Client: The target is a nucleotidyltransferase substrate binding protein from endosymbiont GvMRE of Glomus versiforme: MPRYILDGELDIEHLISARDFLAEALQEAETKLEIAGTIQAFEVCYELTWKTLKKVLFAYGVEASSARETFRLAAQQGWISNPKTWFVYLKKRNITVHEYQEQIMEKVYPVLPQFLKNLNSLIKKLEKL

My starting design is a 63-residue minibinder: MKYKLSKEEEEELKKIKEMKEFVLGPDPKSIKKAEKILKSLSSSTMKFFKKFFEKFIDYYLKN

A model of the two together, with the target as the first chain:
């Protein structure tokens, strides 16, 4: 089901579905494979988050050219409370690209519960636009 | 060894990564490949992953 914001200009259903996917993965993953796969749910959520924020900024007449700039500008709009929190997730996303599975599981997996909480707060803000 | 996957598990994870790439960049040329990969995922191991990818593909095809 589509989930429109900005008076029908933007559908955020994919972001919401990705958030639900990560939440389910964190709650229900049992096997080593499922736990390793939860990193993929994080990657989807992270990429859709900043790309959705970029589209929202554009609807307000603000162009962002990178994930970092997107988070900084979103904080200025009041949609996130602290852009530095999201800079941490930018760094974690880079780890998922460049490092081996053991380092990913040690450095990225432990932050995913708090990432989900921050994503839930952001989605609530977006749903009011 | 805490996170070490068997060869079969690594092959399955590769399928999940390919499905994730489709989700992040869907296009008409890759949809048939994505559907084939989705059907090849182990039903016993990947229930909530399959659920998400199926929902995404259904939404993509209808919208």
């Amino acid at each position: 089901m589509p989930r429109y914001i900005l008076d029908g200009e933007l559908d955020i259903e994919h972001l919401i579905s990705a958030r639900d996917f990560l939440a389910e993965a964190l709650q229900e993953a049992e096997t080593k494979l499922e736990i390793a796969g939860t990193i993929q749910a994080f990657e989807v959520c992270y990429e859709l988050t900043w790309k959705t924020l970029k589209k929202v900024l554009f609807a307000y007449g603000v162009e962002a050219s990178s994930a970092r700039e997107t988070f900084r500008l979103a904080a200025q709009q009041g949609w996130i409370s602290n852009p530095k929190t999201w800079f941490v997730y930018l760094k974690k996303r880079n780890i998922t690209v460049h490092e081996y599975q053991e380092q990913i599981m040690e450095k990225v997996y432990p932050v995913l519960p708090q990432f989900l909480k921050n994503l839930n707060s952001l989605i609530k803000k977006l749903e009011k636009l | 060894m805490k996170y070490k996957l068997s060869k079969e598990e690594e092959e399955e994870l590769k399928k999940i990564k390919e499905m994730k790439e489709f989700v992040l960049g869907p296009d008409p040329k890759s949809i048939k490949k994505a559907e084939k990969i989705l059907k090849s995922l182990s039903s016993s191991t990947m229930k909530f992953f399959k659920k998400f990818f199926e929902k995404f593909i259904d939404y993509y095809l209808k919208n």

Where does it sit?

Consultant: Its first and third helices lie against a mostly helical target surface, including Phe21, Leu33, Gly37, Gln40 and Val44. All structures and binding outcomes here are computed, not measured. Each trial mutates the template, meaning the best binder so far.

Client: Trial 1 is K4R, K20R, F52M and Y59F. Lys20 forms a salt bridge with target Glu43, Phe52 rests against target Phe21, and Tyr59 hydrogen-bonds to target Asp11. Characterise the outcome.

Consultant: Greatly impaired predicted binding. Arg20 keeps the bridge, but Met52 leaves target Ser17 and Ala18 for Ala41, and Phe59 lacks the hydroxyl for Asp11. Either change may contribute.

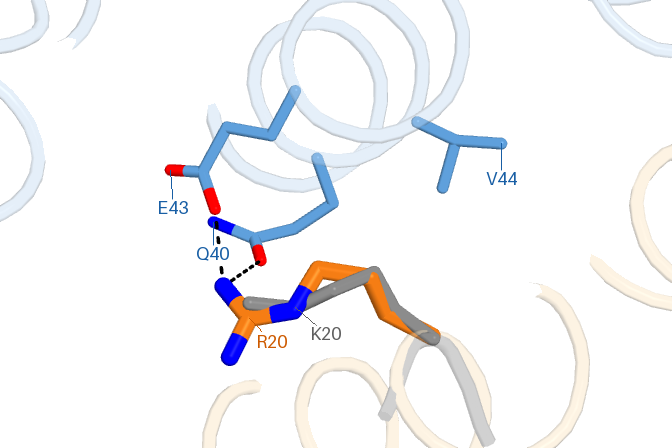
K20R beside target Gln40, Glu43 and Val44, with the old side chain gray, the new one orange and target residues blue. Here and below, any dashes link polar atoms that lie close in one sampled model; the discussion ignores those that don't recur across predictions.

Client: Trial 2 is K4A, E12Q and I31Y. Lys4 grazes target Lys32, Glu12 touches target Leu33, and Ile31 has no lasting contact. What happens to affinity?

Consultant: The prediction reduces it. Contacts are essentially unchanged, so they don't explain the drop.

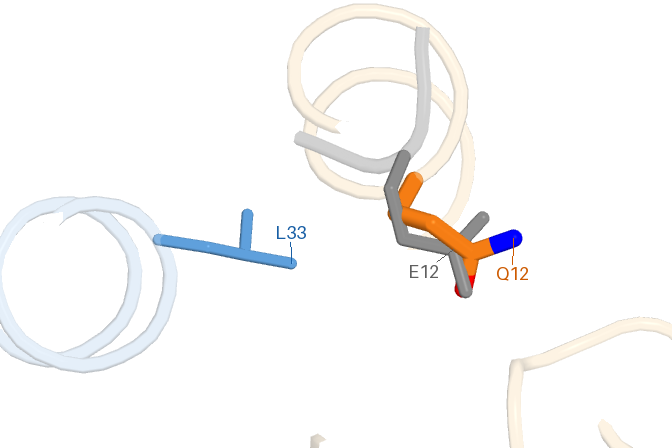
E12Q beside target Leu33.

Client: Trial 3 is K51Y, F52N and Y59M. Lys51 pairs with target Glu24, Phe52 covers target Ser17, Ala18 and Phe21, and Tyr59 reaches target Asp11 and His14. True or false: affinity rises.

Consultant: False; predicted affinity falls sharply. Tyr51 loses the salt bridge, Asn52 keeps only target Phe21, and Met59 only His14. The third helix probably gives up too much at once.

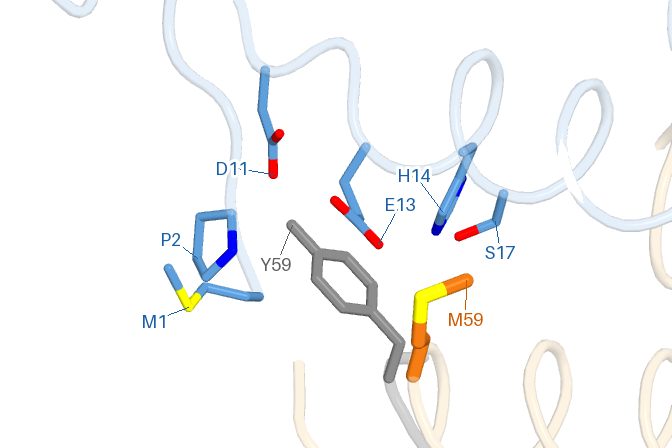
Y59M near target Asp11, Glu13 and His14.

Client: Trial 4 is F22L, F52L and K55P. Phe22 has no lasting contact, Phe52 lies on target Phe21, and Lys55 bonds with target Glu13 and Ser17. Does the hold strengthen?

Consultant: Yes, in the prediction, and this becomes the template. Leu52 touches target Phe21, Ala41 and Val44, while Pro55 trades the salt bridge for a backbone hydrogen bond to target His14. Binder Lys17 also bonds to target Gln101. Branched leucine may fit that nonpolar patch better, though no mutation is isolated.

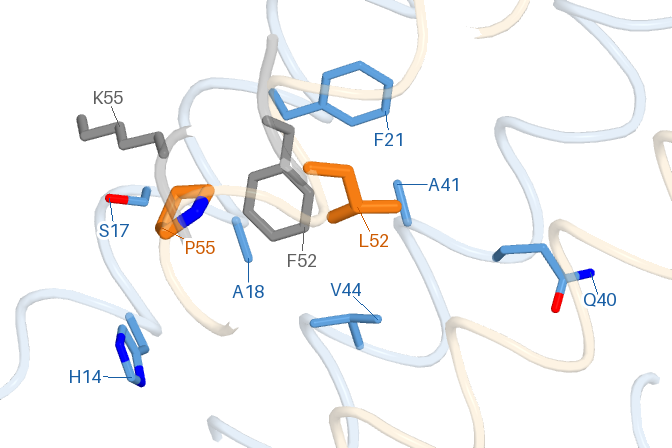
F52L and K55P near target His14, Ser17, Phe21, Ala41 and Val44.

Client: Trial 5 is K2S, K4H, L5R and F49V. The first three sit by target Lys32; Phe49 lies across target Phe21, Glu34 and Gly37. Is this a downgrade?

Consultant: Yes, a predicted downgrade. His4 and Arg5 gain hydrogen bonds, but Val49 only brushes target Phe21. Valine seems too short to cover the surface that glycine leaves open.

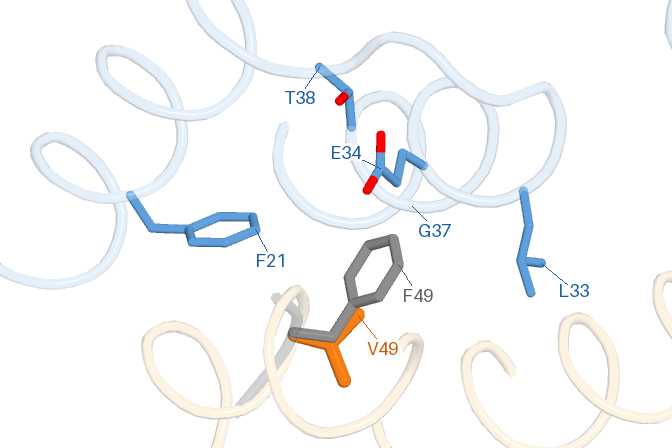
F49V near target Phe21, Glu34 and Gly37.

Client: Trial 6 is E9D, L24P and L52R. Glu9 touches target Leu33, Leu24 meets target Val44 and Glu47, and Leu52 covers the Phe21 patch. Characterise the result.

Consultant: Severely impaired predicted binding, with no reliable placement of the binder. Proline may disturb the first helix, and arginine would bring charge into a nonpolar patch.

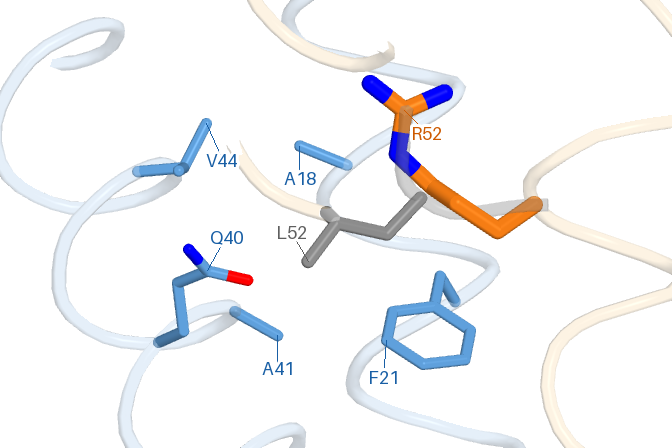
L52R with target Phe21, Ala41 and Val44.

Client: Trial 7 is Y3F, E9D and K20F. Tyr3 touches target Met105, Glu9 target Leu33, and Lys20 target Gln40 and Glu43. What does that do to affinity?

Consultant: It cuts predicted affinity heavily. Phe3 spreads onto more of the target and Asp9 keeps its contact, but Phe20 touches only target Val44. The lost Glu43 salt bridge is a plausible cost.

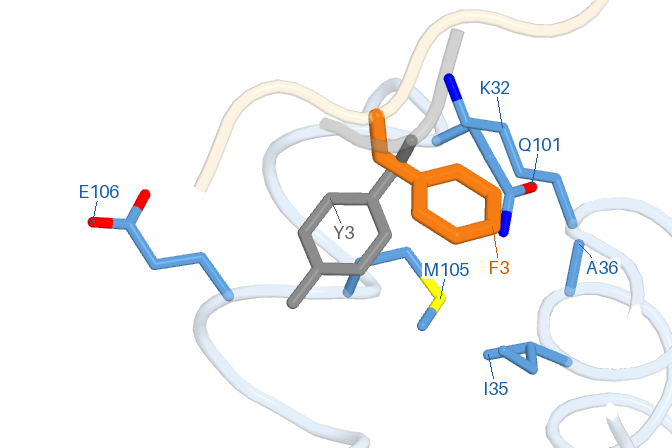
Y3F among target Lys32, Ile35, Ala36, Gln101 and Met105.

Client: Trial 8 is L52T, P55L and F56I. Leu52 covers the Phe21 patch, Pro55 bonds to target His14, and Phe56 touches target His14, Val44 and Leu48. True or false: affinity increases.

Consultant: False; computed affinity drops steeply. Thr52 keeps only target Phe21, Leu55 loses the hydrogen bond, and Ile56 merely skims the surface. The smaller side chains at 52 and 56 probably leave gaps.

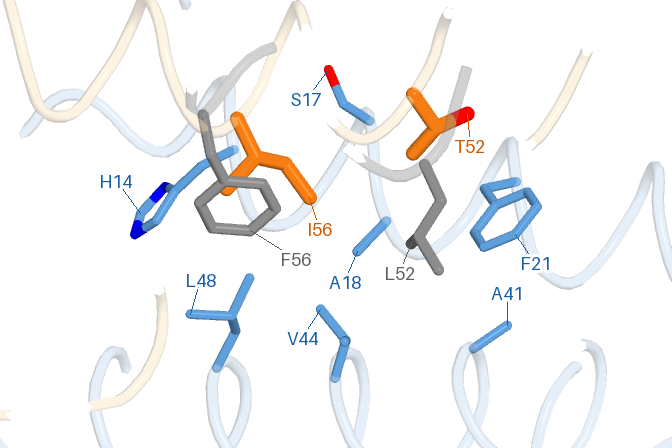
L52T and F56I near target His14, Phe21, Val44 and Leu48.

Client: Trial 9 is L5F, E9N, K17S and F48M. Leu5 touches target Lys32, Glu9 target Leu33, Lys17 target Gln40 and Gln101, and Phe48 target Phe21, Ala25, Ala29 and Glu34. Does binding strengthen?

Consultant: No, it is predicted to be far weaker, and no dependable pose emerges. Shortening Lys17 and removing the Phe48 ring could undermine both helices' contacts.

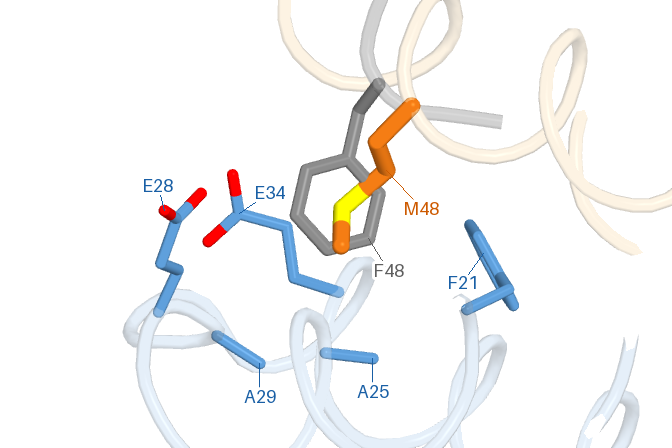
F48M with target Phe21, Ala25, Ala29 and Glu34.

Client: Trial 10 is K17Y, K20E and F48M. Lys17 bonds to target Gln101, Lys20 pairs with target Glu43 near Arg93, and Phe48 touches target Phe21 and its neighbours. Is this a step down?

Consultant: Yes, a large predicted one. Glu20 pairs with target Arg93 but faces the like charge of Glu43. Tyr17 bonds to target Gln40 instead of Gln101, and Met48 loses target Phe21 and Ala29. Charge repulsion and thinner packing may both count.

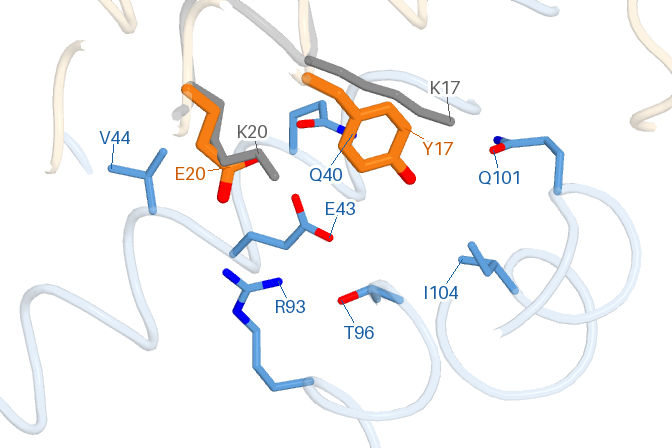
K20E and K17Y near target Gln40, Glu43, Arg93 and Gln101.

Client: Trial 11 is M1S, I16L, P26E and S40T. Met1 grazes target Lys32, Ile16 rests on target Gln40, and the others make no lasting contact. Characterise the outcome.

Consultant: Improved predicted binding, so this is the new template. The new residues touch the target lightly at most, but binder Phe48 gains target Glu28 and Leu52 gains target Gln40. The benefit may be indirect, through how the helices settle.

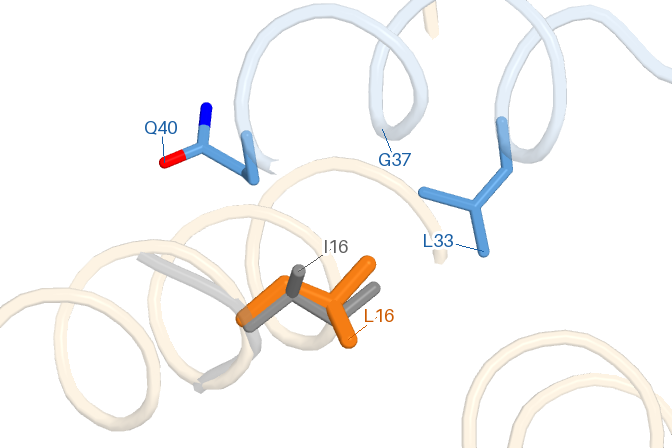
I16L near target Leu33, Gly37 and Gln40.

Client: Trial 12 is E12Q, K17I, L24N and F49Y. Glu12 grazes target Leu33, Lys17 bonds to target Gln101, Leu24 touches target Val44 and Glu47, and Phe49 covers target Gly37. What happens to affinity?

Consultant: Computed affinity declines. Tyr49 keeps its packing and hydrogen-bonds to the target backbone at Glu34 and Thr38. However, Ile17 loses the Gln101 bond and Asn24 leaves Val44, which may outweigh that.

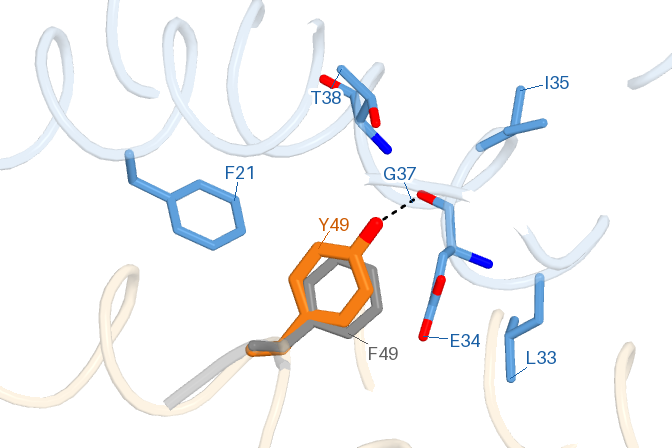
F49Y near target Phe21, Glu34, Gly37 and Thr38.

Client: Trial 13 is K14E, E21D, K47R and I57F. Glu21 sits near the like-charged target Glu43; the rest have no lasting contact. True or false: affinity goes up.

Consultant: False; predicted affinity stays about level, and the template stands. None of the new residues contacts the target steadily. Asp21 avoids the like charge, without evident gain.

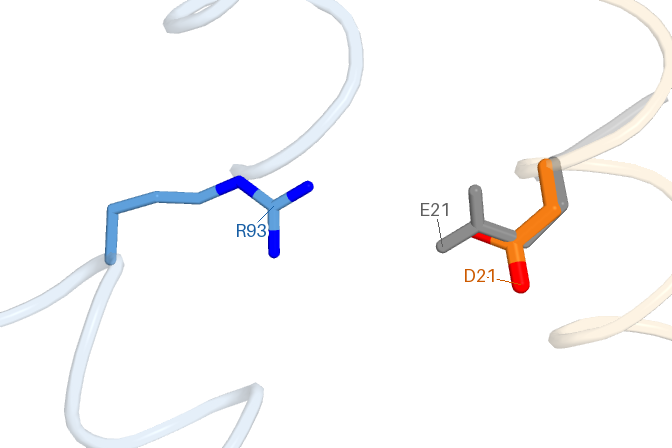
E21D with target Arg93.

Client: Trial 14 is Y3I, E9I, F48I and P55T. Tyr3 touches target Met105, Glu9 target Leu33, Phe48 the target surface around Ala25, and Pro55 target His14 and Ser17. Does the hold tighten?

Consultant: No, it is predicted to weaken greatly, leaving no trustworthy pose. Isoleucine may be unable to replace the broad ring at 48, though the other mutations could share the blame.

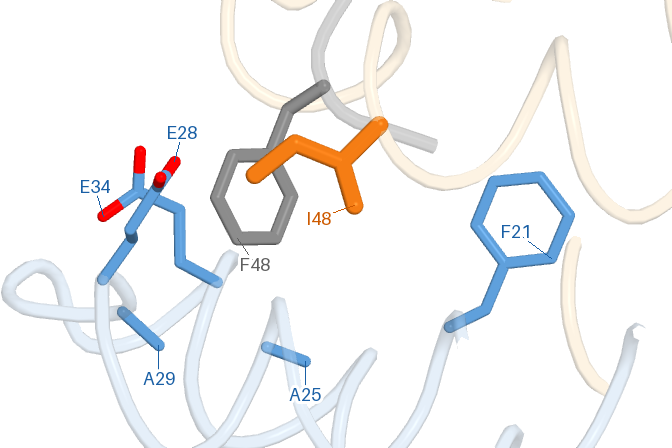
F48I with target Phe21, Ala25, Glu28, Ala29 and Glu34.

Client: Trial 15 is Y3N, K4R, E9M and L16Q. Tyr3 touches target Met105, Lys4 grazes target Lys32, Glu9 meets target Leu33, and Leu16 brushes target Leu33, Gly37 and Gln40. Is this a downgrade?

Consultant: Yes, a large one by prediction. Gln16 bonds to the target backbone, but Asn3 and Arg4 lose touch, and binder Leu5, Leu13 and Lys17 shed packing. The new bonds apparently cannot offset a looser N-terminal region.

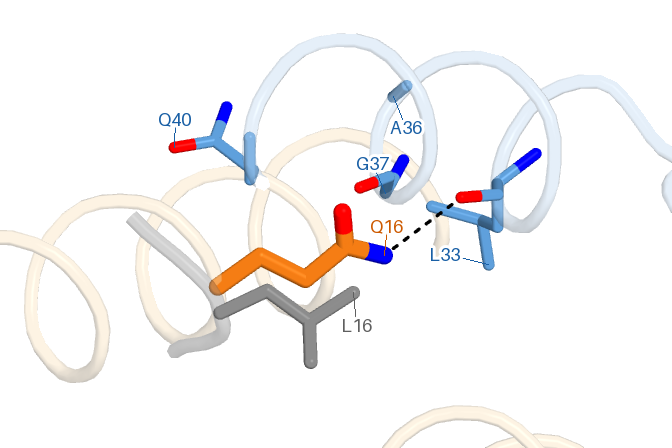
L16Q near target Leu33, Ala36, Gly37 and Gln40.

Client: Trial 16 is K2I, L13V and F49H. Lys2 grazes target Lys32, Leu13 touches target Ala36 and Gln101, and Phe49 spans target Phe21, Glu34 and Gly37. Characterise the result.

Consultant: Impaired predicted binding. Val13 no longer reaches Ala36, and His49 swaps its packing for a hydrogen bond to the backbone of target Leu33. Lost nonpolar coverage is the likely cost.

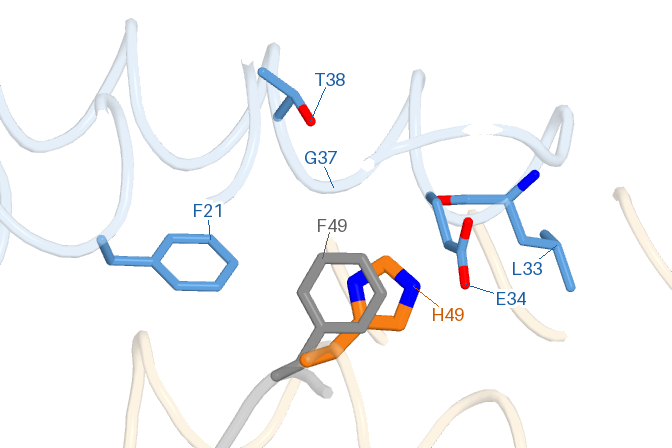
F49H near target Phe21, Leu33, Glu34 and Gly37.

Client: Trial 17 is E12F, T40S, L52F and P55K. Glu12 grazes target Leu33, Thr40 has no lasting contact, Leu52 reaches target Ala41 and Val44, and Pro55 bonds to target His14. What does affinity do?

Consultant: It falls a long way in the prediction. Phe52 returns to target Ser17 and Ala18, leaving Ala41 and Val44, while Lys55 only brushes target Glu13 and Ser17. This reversal supports the Leu52 and Pro55 pairing without separating their roles.

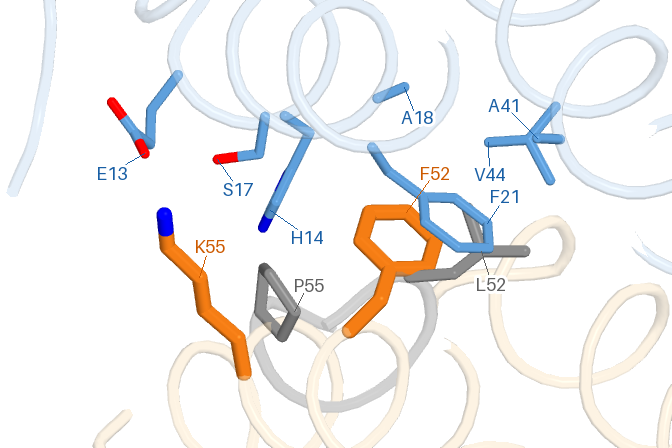
L52F and P55K near target His14, Ser17, Phe21, Ala41 and Val44.

Client: Trial 18 is K2E, L13N, F49M and L52K. Lys2 grazes target Lys32, Leu13 touches target Ala36 and Gln101, and Phe49 and Leu52 flank target Phe21. True or false: affinity improves.

Consultant: False; predicted affinity drops greatly. Asn13 bonds to target Gln40, but Met49 keeps only target Gly37 and Lys52 only Phe21. The nonpolar cluster probably suffers from losing a ring and gaining a charge.

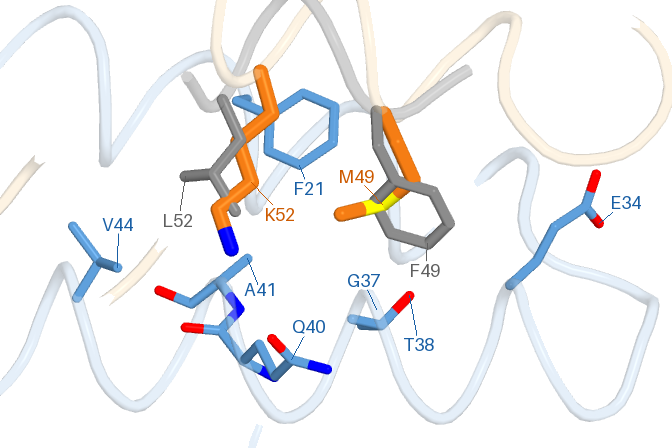
L52K and F49M near target Phe21, Gly37, Ala41 and Val44.

Client: Which design is best overall?

Consultant: The template from trial 11, carrying M1S, I16L, F22L, P26E, S40T, F52L and K55P. It is predicted to bind far better than the start, with a confidently modelled interface: SKYKLSKEEEEELKKLKEMKELVLGEDPKSIKKAEKILKTLSSSTMKFFKKLFEPFIDYYLKN

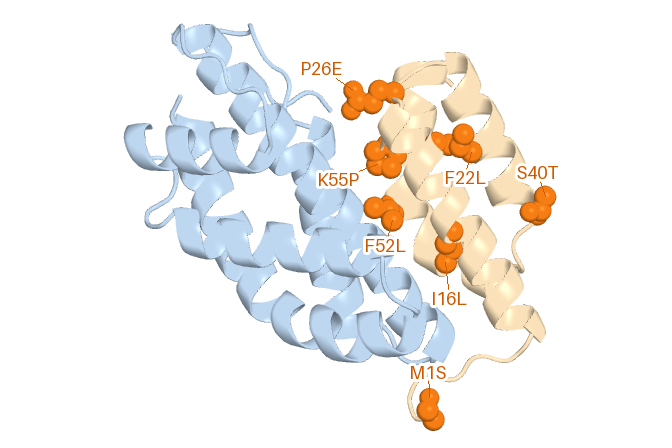
The final complex, with the target pale blue, the binder pale orange and side chains that differ from the start as orange spheres.

Client: What does this target want from a binder?

Consultant: The predictions favor a nonpolar cluster around target Phe21: phenylalanine at binder positions 48 and 49, and leucine at 52, reaching target Ala41 and Val44. Beside it, they favor binder Pro55, Phe56 and Tyr59 against target His14, and Lys51 paired with target Glu24.

On the first helix, they favor Leu13 against target Ala36, Leu24 against target Val44, and lysines at 17 and 20 for target Gln101 and Glu43.

Because mutations come in groups, each preference is an inference. The predictions argue against shrinking the aromatic residues, putting polar or charged side chains at 52, removing the positive charge at 20, and trading broad packing for an extra hydrogen bond.